The surface this nanobody covered on the isochorismatase from an Acidimicrobiaceae bacterium combined an exposed loop, neighbouring strands and one face of a helix, mixing aromatic and aliphatic side chains with several lysines. All structures and outcomes here came from structure prediction, and nobody measured binding.

Target sequence: MFISIDPETKTASIQEPEVLTAFHIESPEHNEDAVASIIGNGAEAAEDAHVWVSIEWITRNVEGEVSSNWREDFSGMVQYATSKGWVNESETHLKAHIKVD

Starting nanobody: EVQLVESGGGLVQPGRSLTLSCAASGFTVSDYTMGWYRQAPGKQRELVAAIVGTVINYADSVKGRFTISRDNAKNSIYLQMNSLRPEDTALYYCAAWELTGILEDAYWGQGTQVTVSS

Predicted starting complex, target first:
């Protein structure tokens, strides 16, 4: 699963939502604050080319595009990410690396 | 030093089975997304299977034929390949990447050749 950024239209879209073995951002824009602003919905810049992405925004954006098992599999992915420190303290955001184009 | 060492490739007939192994050193396999990629001549490298925590993903072309597994005690992953077809012929790579990272930062093995031919 990845977030595709279009800086010209200032839009963000979720791609490959059923692939839960990767979670990153694909963007020609490299600045964390700019990417977080385009995503919106409480997204926040993190250090080292990362962005904190709202888990609620993810689940809302994929609604109706994923299988009935997706929520269980996504919960498994989030549990793993929590154990690695890639979920914030309040458990509302998931960390994603910006792919440099 | 991080290393991924693939083994188990070879020449097999269509319909046969093969098991690939990947031994990791310099890191713990349970701390990464682990996966298998393959590259046929003149084609782009493609994901075959990946595992992270309890989550597994397969390419559509291998679902029901291939099984990825992880053995934390041996710090290794495996790919069980059943019902092999000529189109499975490729160089198979073990890879490790961070779930929230990018593939450009992945670790790669040297690859093991699988050839499916009469």
């Amino acid at each position: 699963m990845f977030i595709s950024i279009d800086p010209e239209t200032k839009t963000a879209s979720i791609q490959e939502p059923e692939v839960l073995t990767a979670f990153h951002i694909e963007s020609p824009e490299h600045n964390e604050d700019a990417v977080a602003s385009i995503i919106g919905n409480g997204a926040e810049a993190a250090e080292d080319a990362h962005v904190w992405v709202s888990i609620e925004w993810i689940t809302r954006n994929v609604e109706g595009e994923v299988s009935s098992n997706w929520r269980e599999d996504f919960s498994g992915m989030v549990q793993y990410a929590t154990s690695k420190g890639w979920v914030n303290e309040s458990e509302t955001h998931l960390k994603a690396h910006i792919k440099v184009d | 030093e991080v290393q991924l060492v693939e083994s188990g490739g070879g020449l097999v007939q269509p319909g046969r089975s093969l098991t690939l192994s990947c031994a990791a050193s310099g890191f713990t396999v349970s701390d990464y997304t682990m996966g298998w990629y393959r590259q046929a001549p003149g084609k782009q490298r493609e994901l075959v299977a990946a595992i992270v925590g309890t989550v597994i993903n397969y390419a559509d072309s291998v679902k029901g034929r291939f099984t990825i597994s992880r053995d934390n005690a041996k710090n290794s992953i495996y790919l069980q390949m059943n019902s092999l077809r000529p189109e499975d012929t490729a160089l198979y790579y073990c890879a490790a990447w961070e779930l929230t990272g990018i593939l450009e930062d992945a670790y790669w093995g040297q690859g093991t050749q699988v050839t499916v031919s009469s």

Numbering is sequential along each chain, with no antibody scheme. Each round modified the incumbent, the best design so far.

Round 1 was N57T/W97Y. In CDR2, N57 had rested on target V19, while W97 in CDR3 hydrogen-bonded to the backbone of target T21. The pair came out ahead in the prediction and became the incumbent. T57 kept the V19 contact, and Y97 only grazed target T21 and A22. These contacts did not explain the gain, and neither substitution could be credited alone.

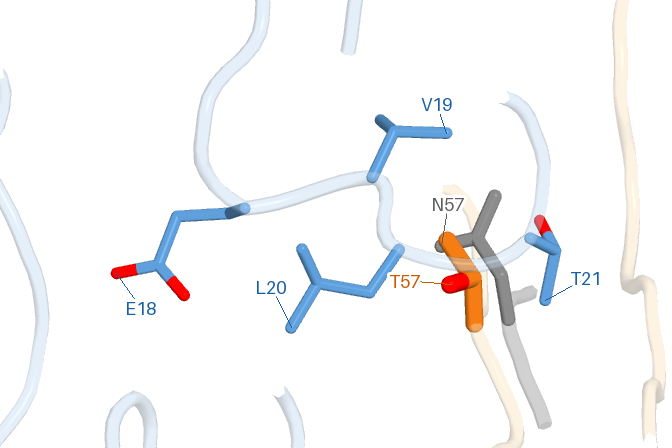
N57T, with the old side chain in gray, the new one in orange and target E18, V19, L20 and T21 in blue. These views use one predicted model apiece and draw its polar contacts as dashes; a bond that most other predictions lack is treated as absent in the text.

Round 2 tried Y32V in CDR1, where the tyrosine's backbone hydrogen-bonded to target Y80. The prediction put it behind the incumbent. Valine lost the bond and hardly reached Y80, so the aromatic ring may have helped position this stretch of backbone.

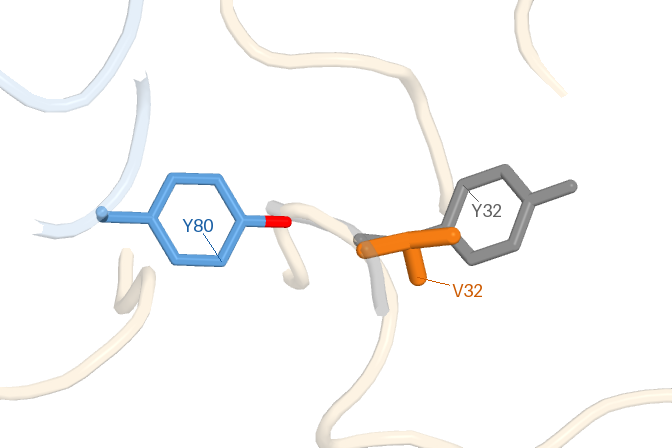
Y32V beside target Y80.

In round 3, V55Y replaced a CDR2 valine lying against target L20, G76 and M77. It came out about level and was not kept. Tyrosine exchanged L20 for target D73, also bonding to that residue's backbone. Binder S30 gained a backbone hydrogen bond to target Y80, while binder D31 and Y32 lost theirs to target K84 and Y80, respectively. Gains and losses plausibly cancelled.

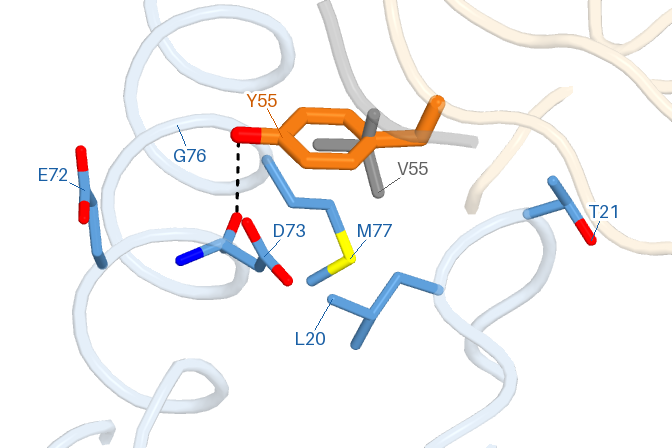
V55Y among target L20, D73, G76 and M77.

Round 4, I51H, changed a CDR2 residue that only brushed target T21. This variant fell behind in the prediction. Histidine made equally little contact, but binder Y32 lost its bond to target Y80, and binder T100 and I102 lost packing against target K95 and H97. The isoleucine probably supported the binding loops from within the nanobody.

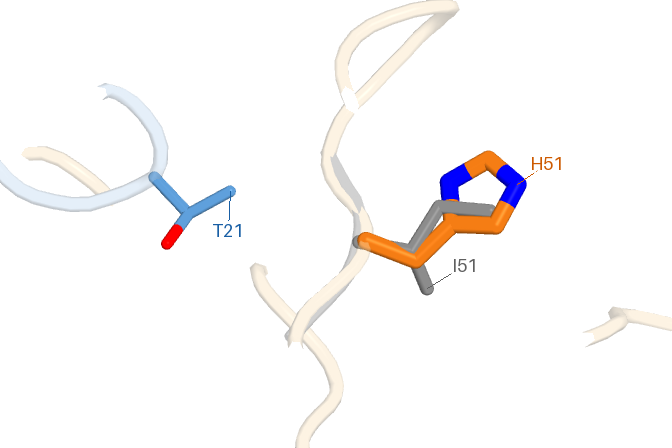
I51H near target T21.

Round 5 brought D31P to CDR1, where the incumbent's backbone hydrogen-bonded to target Y80 and K84. It came out behind. Proline retained only the Y80 bond, and neighbouring binder Y32 lost its own. The rigid ring may have distorted the loop, and removing a negative charge near K84 could also have mattered.

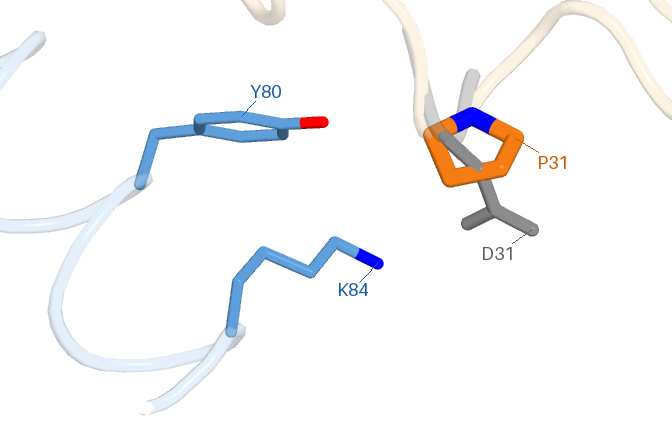
D31P with target Y80 and K84.

Round 6 tested V55I, at the valine touching target L20, G76 and M77. The prediction placed it ahead, making it the new incumbent. Isoleucine lay against target L20 and D73, and binder T57 gained a hydrogen bond to target T21, although binder D31 lost its bond to target K84. The extra carbon may have settled CDR2 more favorably against the target loop.

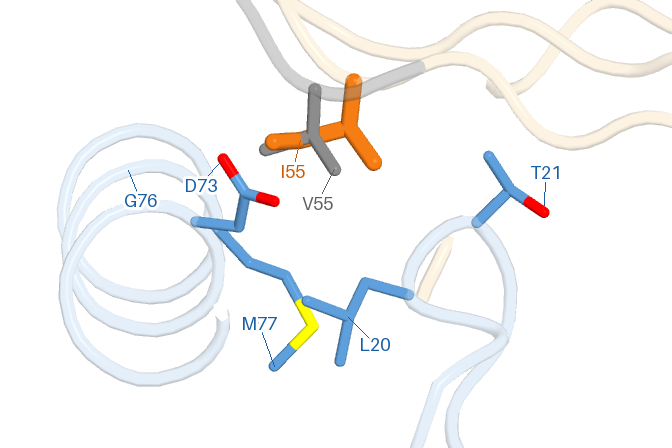
V55I among target L20, T21, D73, G76 and M77.

Round 7 was L99D. This CDR3 leucine sat among target T21, A22, M77, Y80 and W86, with its backbone bonded to that of target F23. The variant came out far behind, and the prediction could not place it reliably on the target. Burying a short, charged side chain in that largely nonpolar pocket would likely carry a heavy desolvation cost.

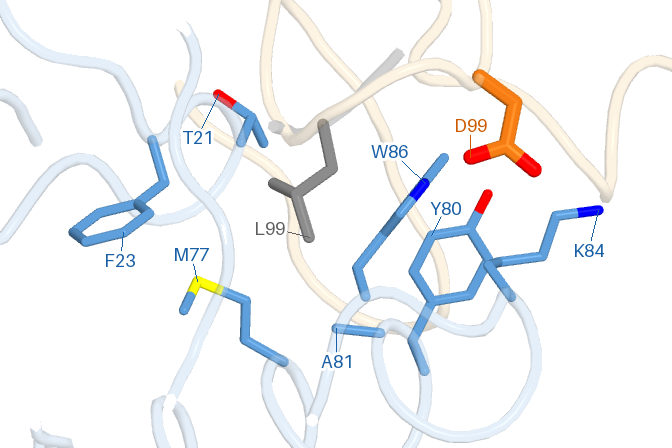
L99D laid onto the earlier design's pose, with target T21, F23, M77, Y80 and W86.

In round 8, T100I altered a CDR3 threonine that touched target W86 and K95 and shared a backbone hydrogen bond with target H97. It finished ahead in the prediction and was carried forward. Isoleucine preserved those contacts, and binder D31 regained its bond to target K84. Keeping the branched shape while dropping the hydroxyl probably suited the tryptophan ring and the lysine's hydrocarbon stem.

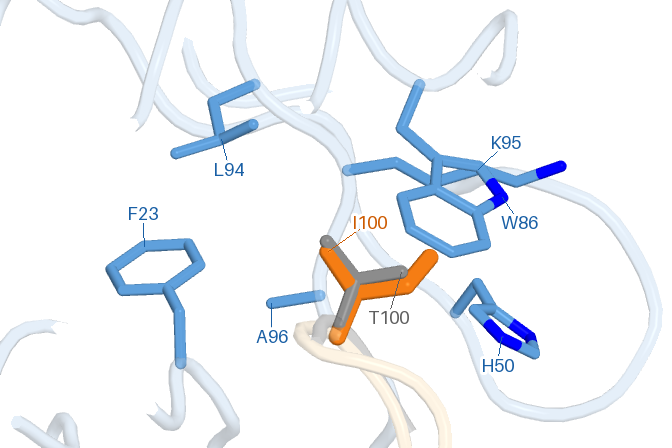
T100I with target F23, W86, L94 and K95.

Round 9 combined A50H/I55M in CDR2, where alanine touched target T21 and isoleucine met target L20 and D73. Together they landed far behind the incumbent. Histidine added a hydrogen bond to T21, and methionine contacted target L20 and M77. However, binder D31 lost its bond to target K84, and binder T33 and I102 lost packing on target T21 and H24. Either larger or longer side chain could have shifted the fit.

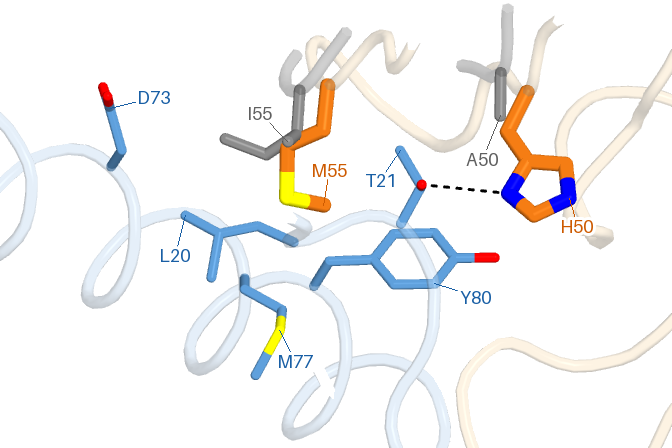
A50H/I55M with target L20, T21, D73, M77 and Y80.

Round 10, T54D, changed a CDR2 residue with no stable target contact. The prediction was essentially unchanged, so the incumbent stayed. Aspartate found no partner either, which probably explained why the charge was tolerated.

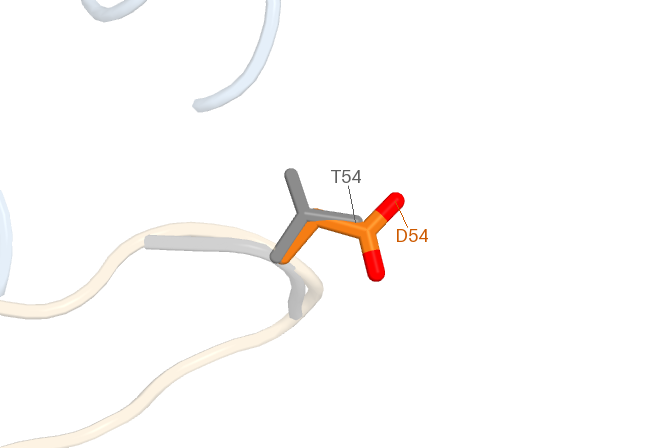
T54D, with no target residue close enough to draw.

Round 11 tried T33V in CDR1, where threonine both leaned on target T21 and hydrogen-bonded to its backbone. It came out roughly even and was not adopted. Valine kept the packing, while binder Y97 picked up a bond to the T21 backbone, possibly compensating for the missing hydroxyl.

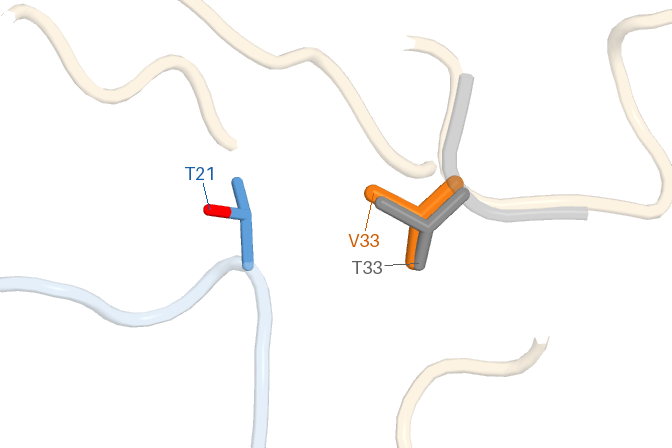
T33V beside target T21.

Round 12 was V52M/I100M. Binder V52 contacted target T21 and Y80, while binder I100 touched target W86 and K95 and paired with the backbone of target H97. In the prediction, this design came out far behind. M52 additionally reached target M77, and M100 lay against target F23, W86 and L94, without the K95 contact or the backbone bond. Losing that bond may have been costly, but the two substitutions were not tested separately.

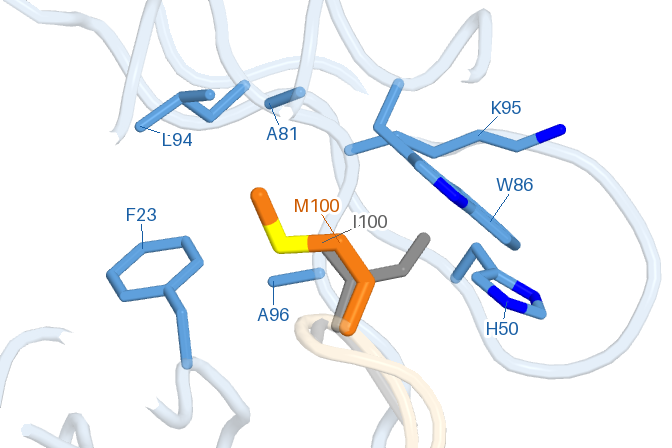
I100M with target F23, W86, L94 and K95.

Round 13, I55S/I100H, replaced the isoleucine on target L20 and D73 along with the one on target W86 and K95. The pair fell far behind, with no dependable binding arrangement predicted. Making both positions polar probably sacrificed useful nonpolar packing, though each one's share remained unknown.

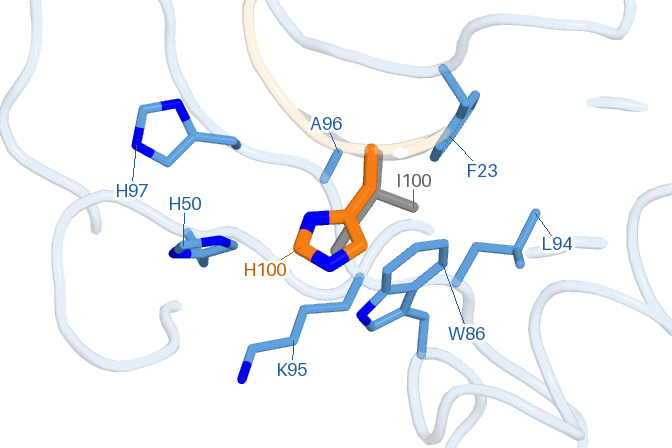
I100H with target W86, L94, K95 and H97.

In round 14, E104L replaced a CDR3 glutamate that lay along target K99 and formed a salt bridge with it. The prediction left it far behind the incumbent. Leucine merely skimmed target V100, and binder I102 lost contact with target H24. The charge pair had likely held this end of the loop in place.

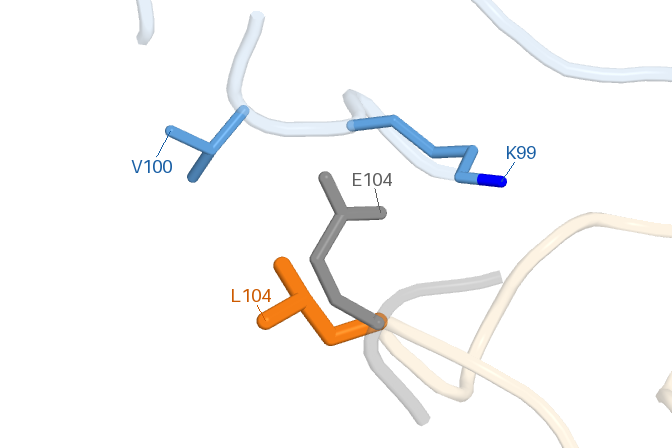
E104L near target K99 and V100.

Round 15 tested Y58S, at a CDR2 tyrosine lacking any persistent target contact. It came out about level, and the incumbent was retained. Serine also stayed clear of the target, suggesting that the interface depended little on this side chain.

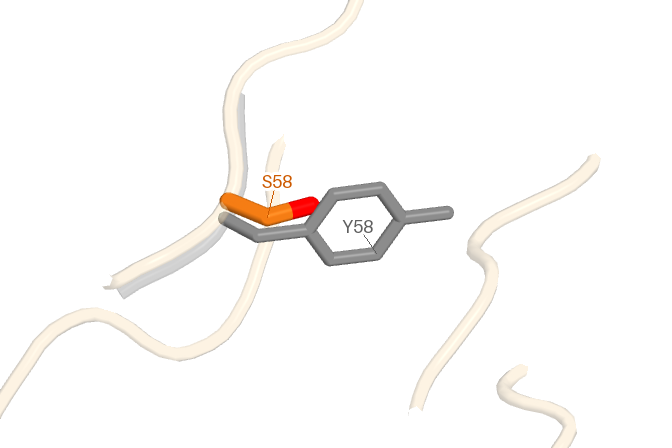
Y58S, with no target residue within drawing distance.

Round 16 paired E98G/I102S in CDR3. The glutamate had rested on target W86, and the isoleucine on target H24, H97 and K99. This variant came out far behind in the prediction. Glycine made no lasting contact, serine kept only target K99, and binder D31 lost its bond to target K84. Reduced packing and a floppier loop were both plausible causes, with neither substitution isolated.

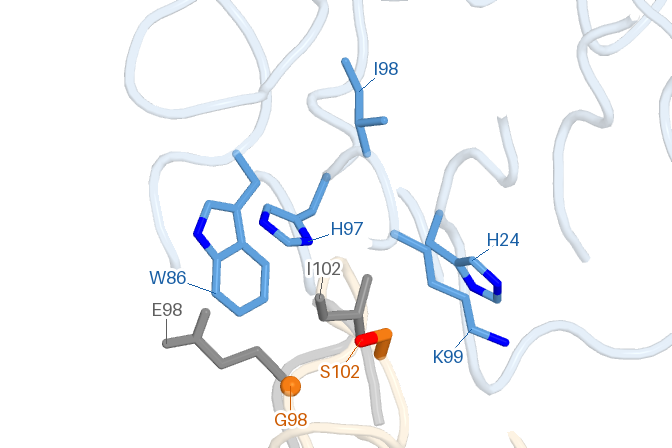
E98G/I102S with target H24, W86, H97 and K99.

The best design overall was the incumbent from round 8, carrying V55I/N57T/W97Y/T100I. It came out far ahead of the starting nanobody in the prediction, with a confidently modelled interface.

Final sequence: EVQLVESGGGLVQPGRSLTLSCAASGFTVSDYTMGWYRQAPGKQRELVAAIVGTIITYADSVKGRFTISRDNAKNSIYLQMNSLRPEDTALYYCAAYELIGILEDAYWGQGTQVTVSS

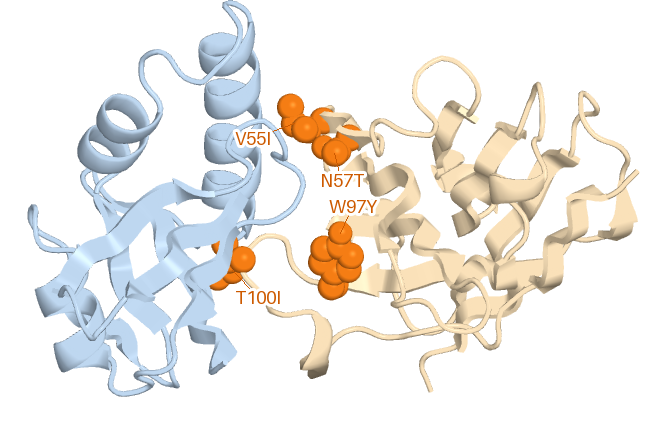
The final complex, with the target in pale blue, the binder in pale orange and side chains differing from the start as orange spheres.

Against this target, the predictions favored a CDR3 whose backbone paired with target F23 and H97 and whose side chains matched the local chemistry. That meant leucine at binder 99 for the pocket around target M77, Y80 and W86, isoleucine at binder 100 beside W86, and an acid at binder 104 for target K99. Binder E98 and I102 also looked worth preserving, although they were only changed together. In CDR2, isoleucine did best of the residues tried at 55, with compact A50, V52 and T57 around target T21. Binder D31, Y32 and I51 were better left in place, probably for loop shape, whereas positions 33, 54 and 58 tolerated the substitutions tried.

The predictions argued against putting charge in the leucine pocket or removing the salt bridge. On the evidence of paired substitutions only, they also disfavored enlarging binder 50 or 52 and replacing the interface isoleucines with polar residues or flexible methionines.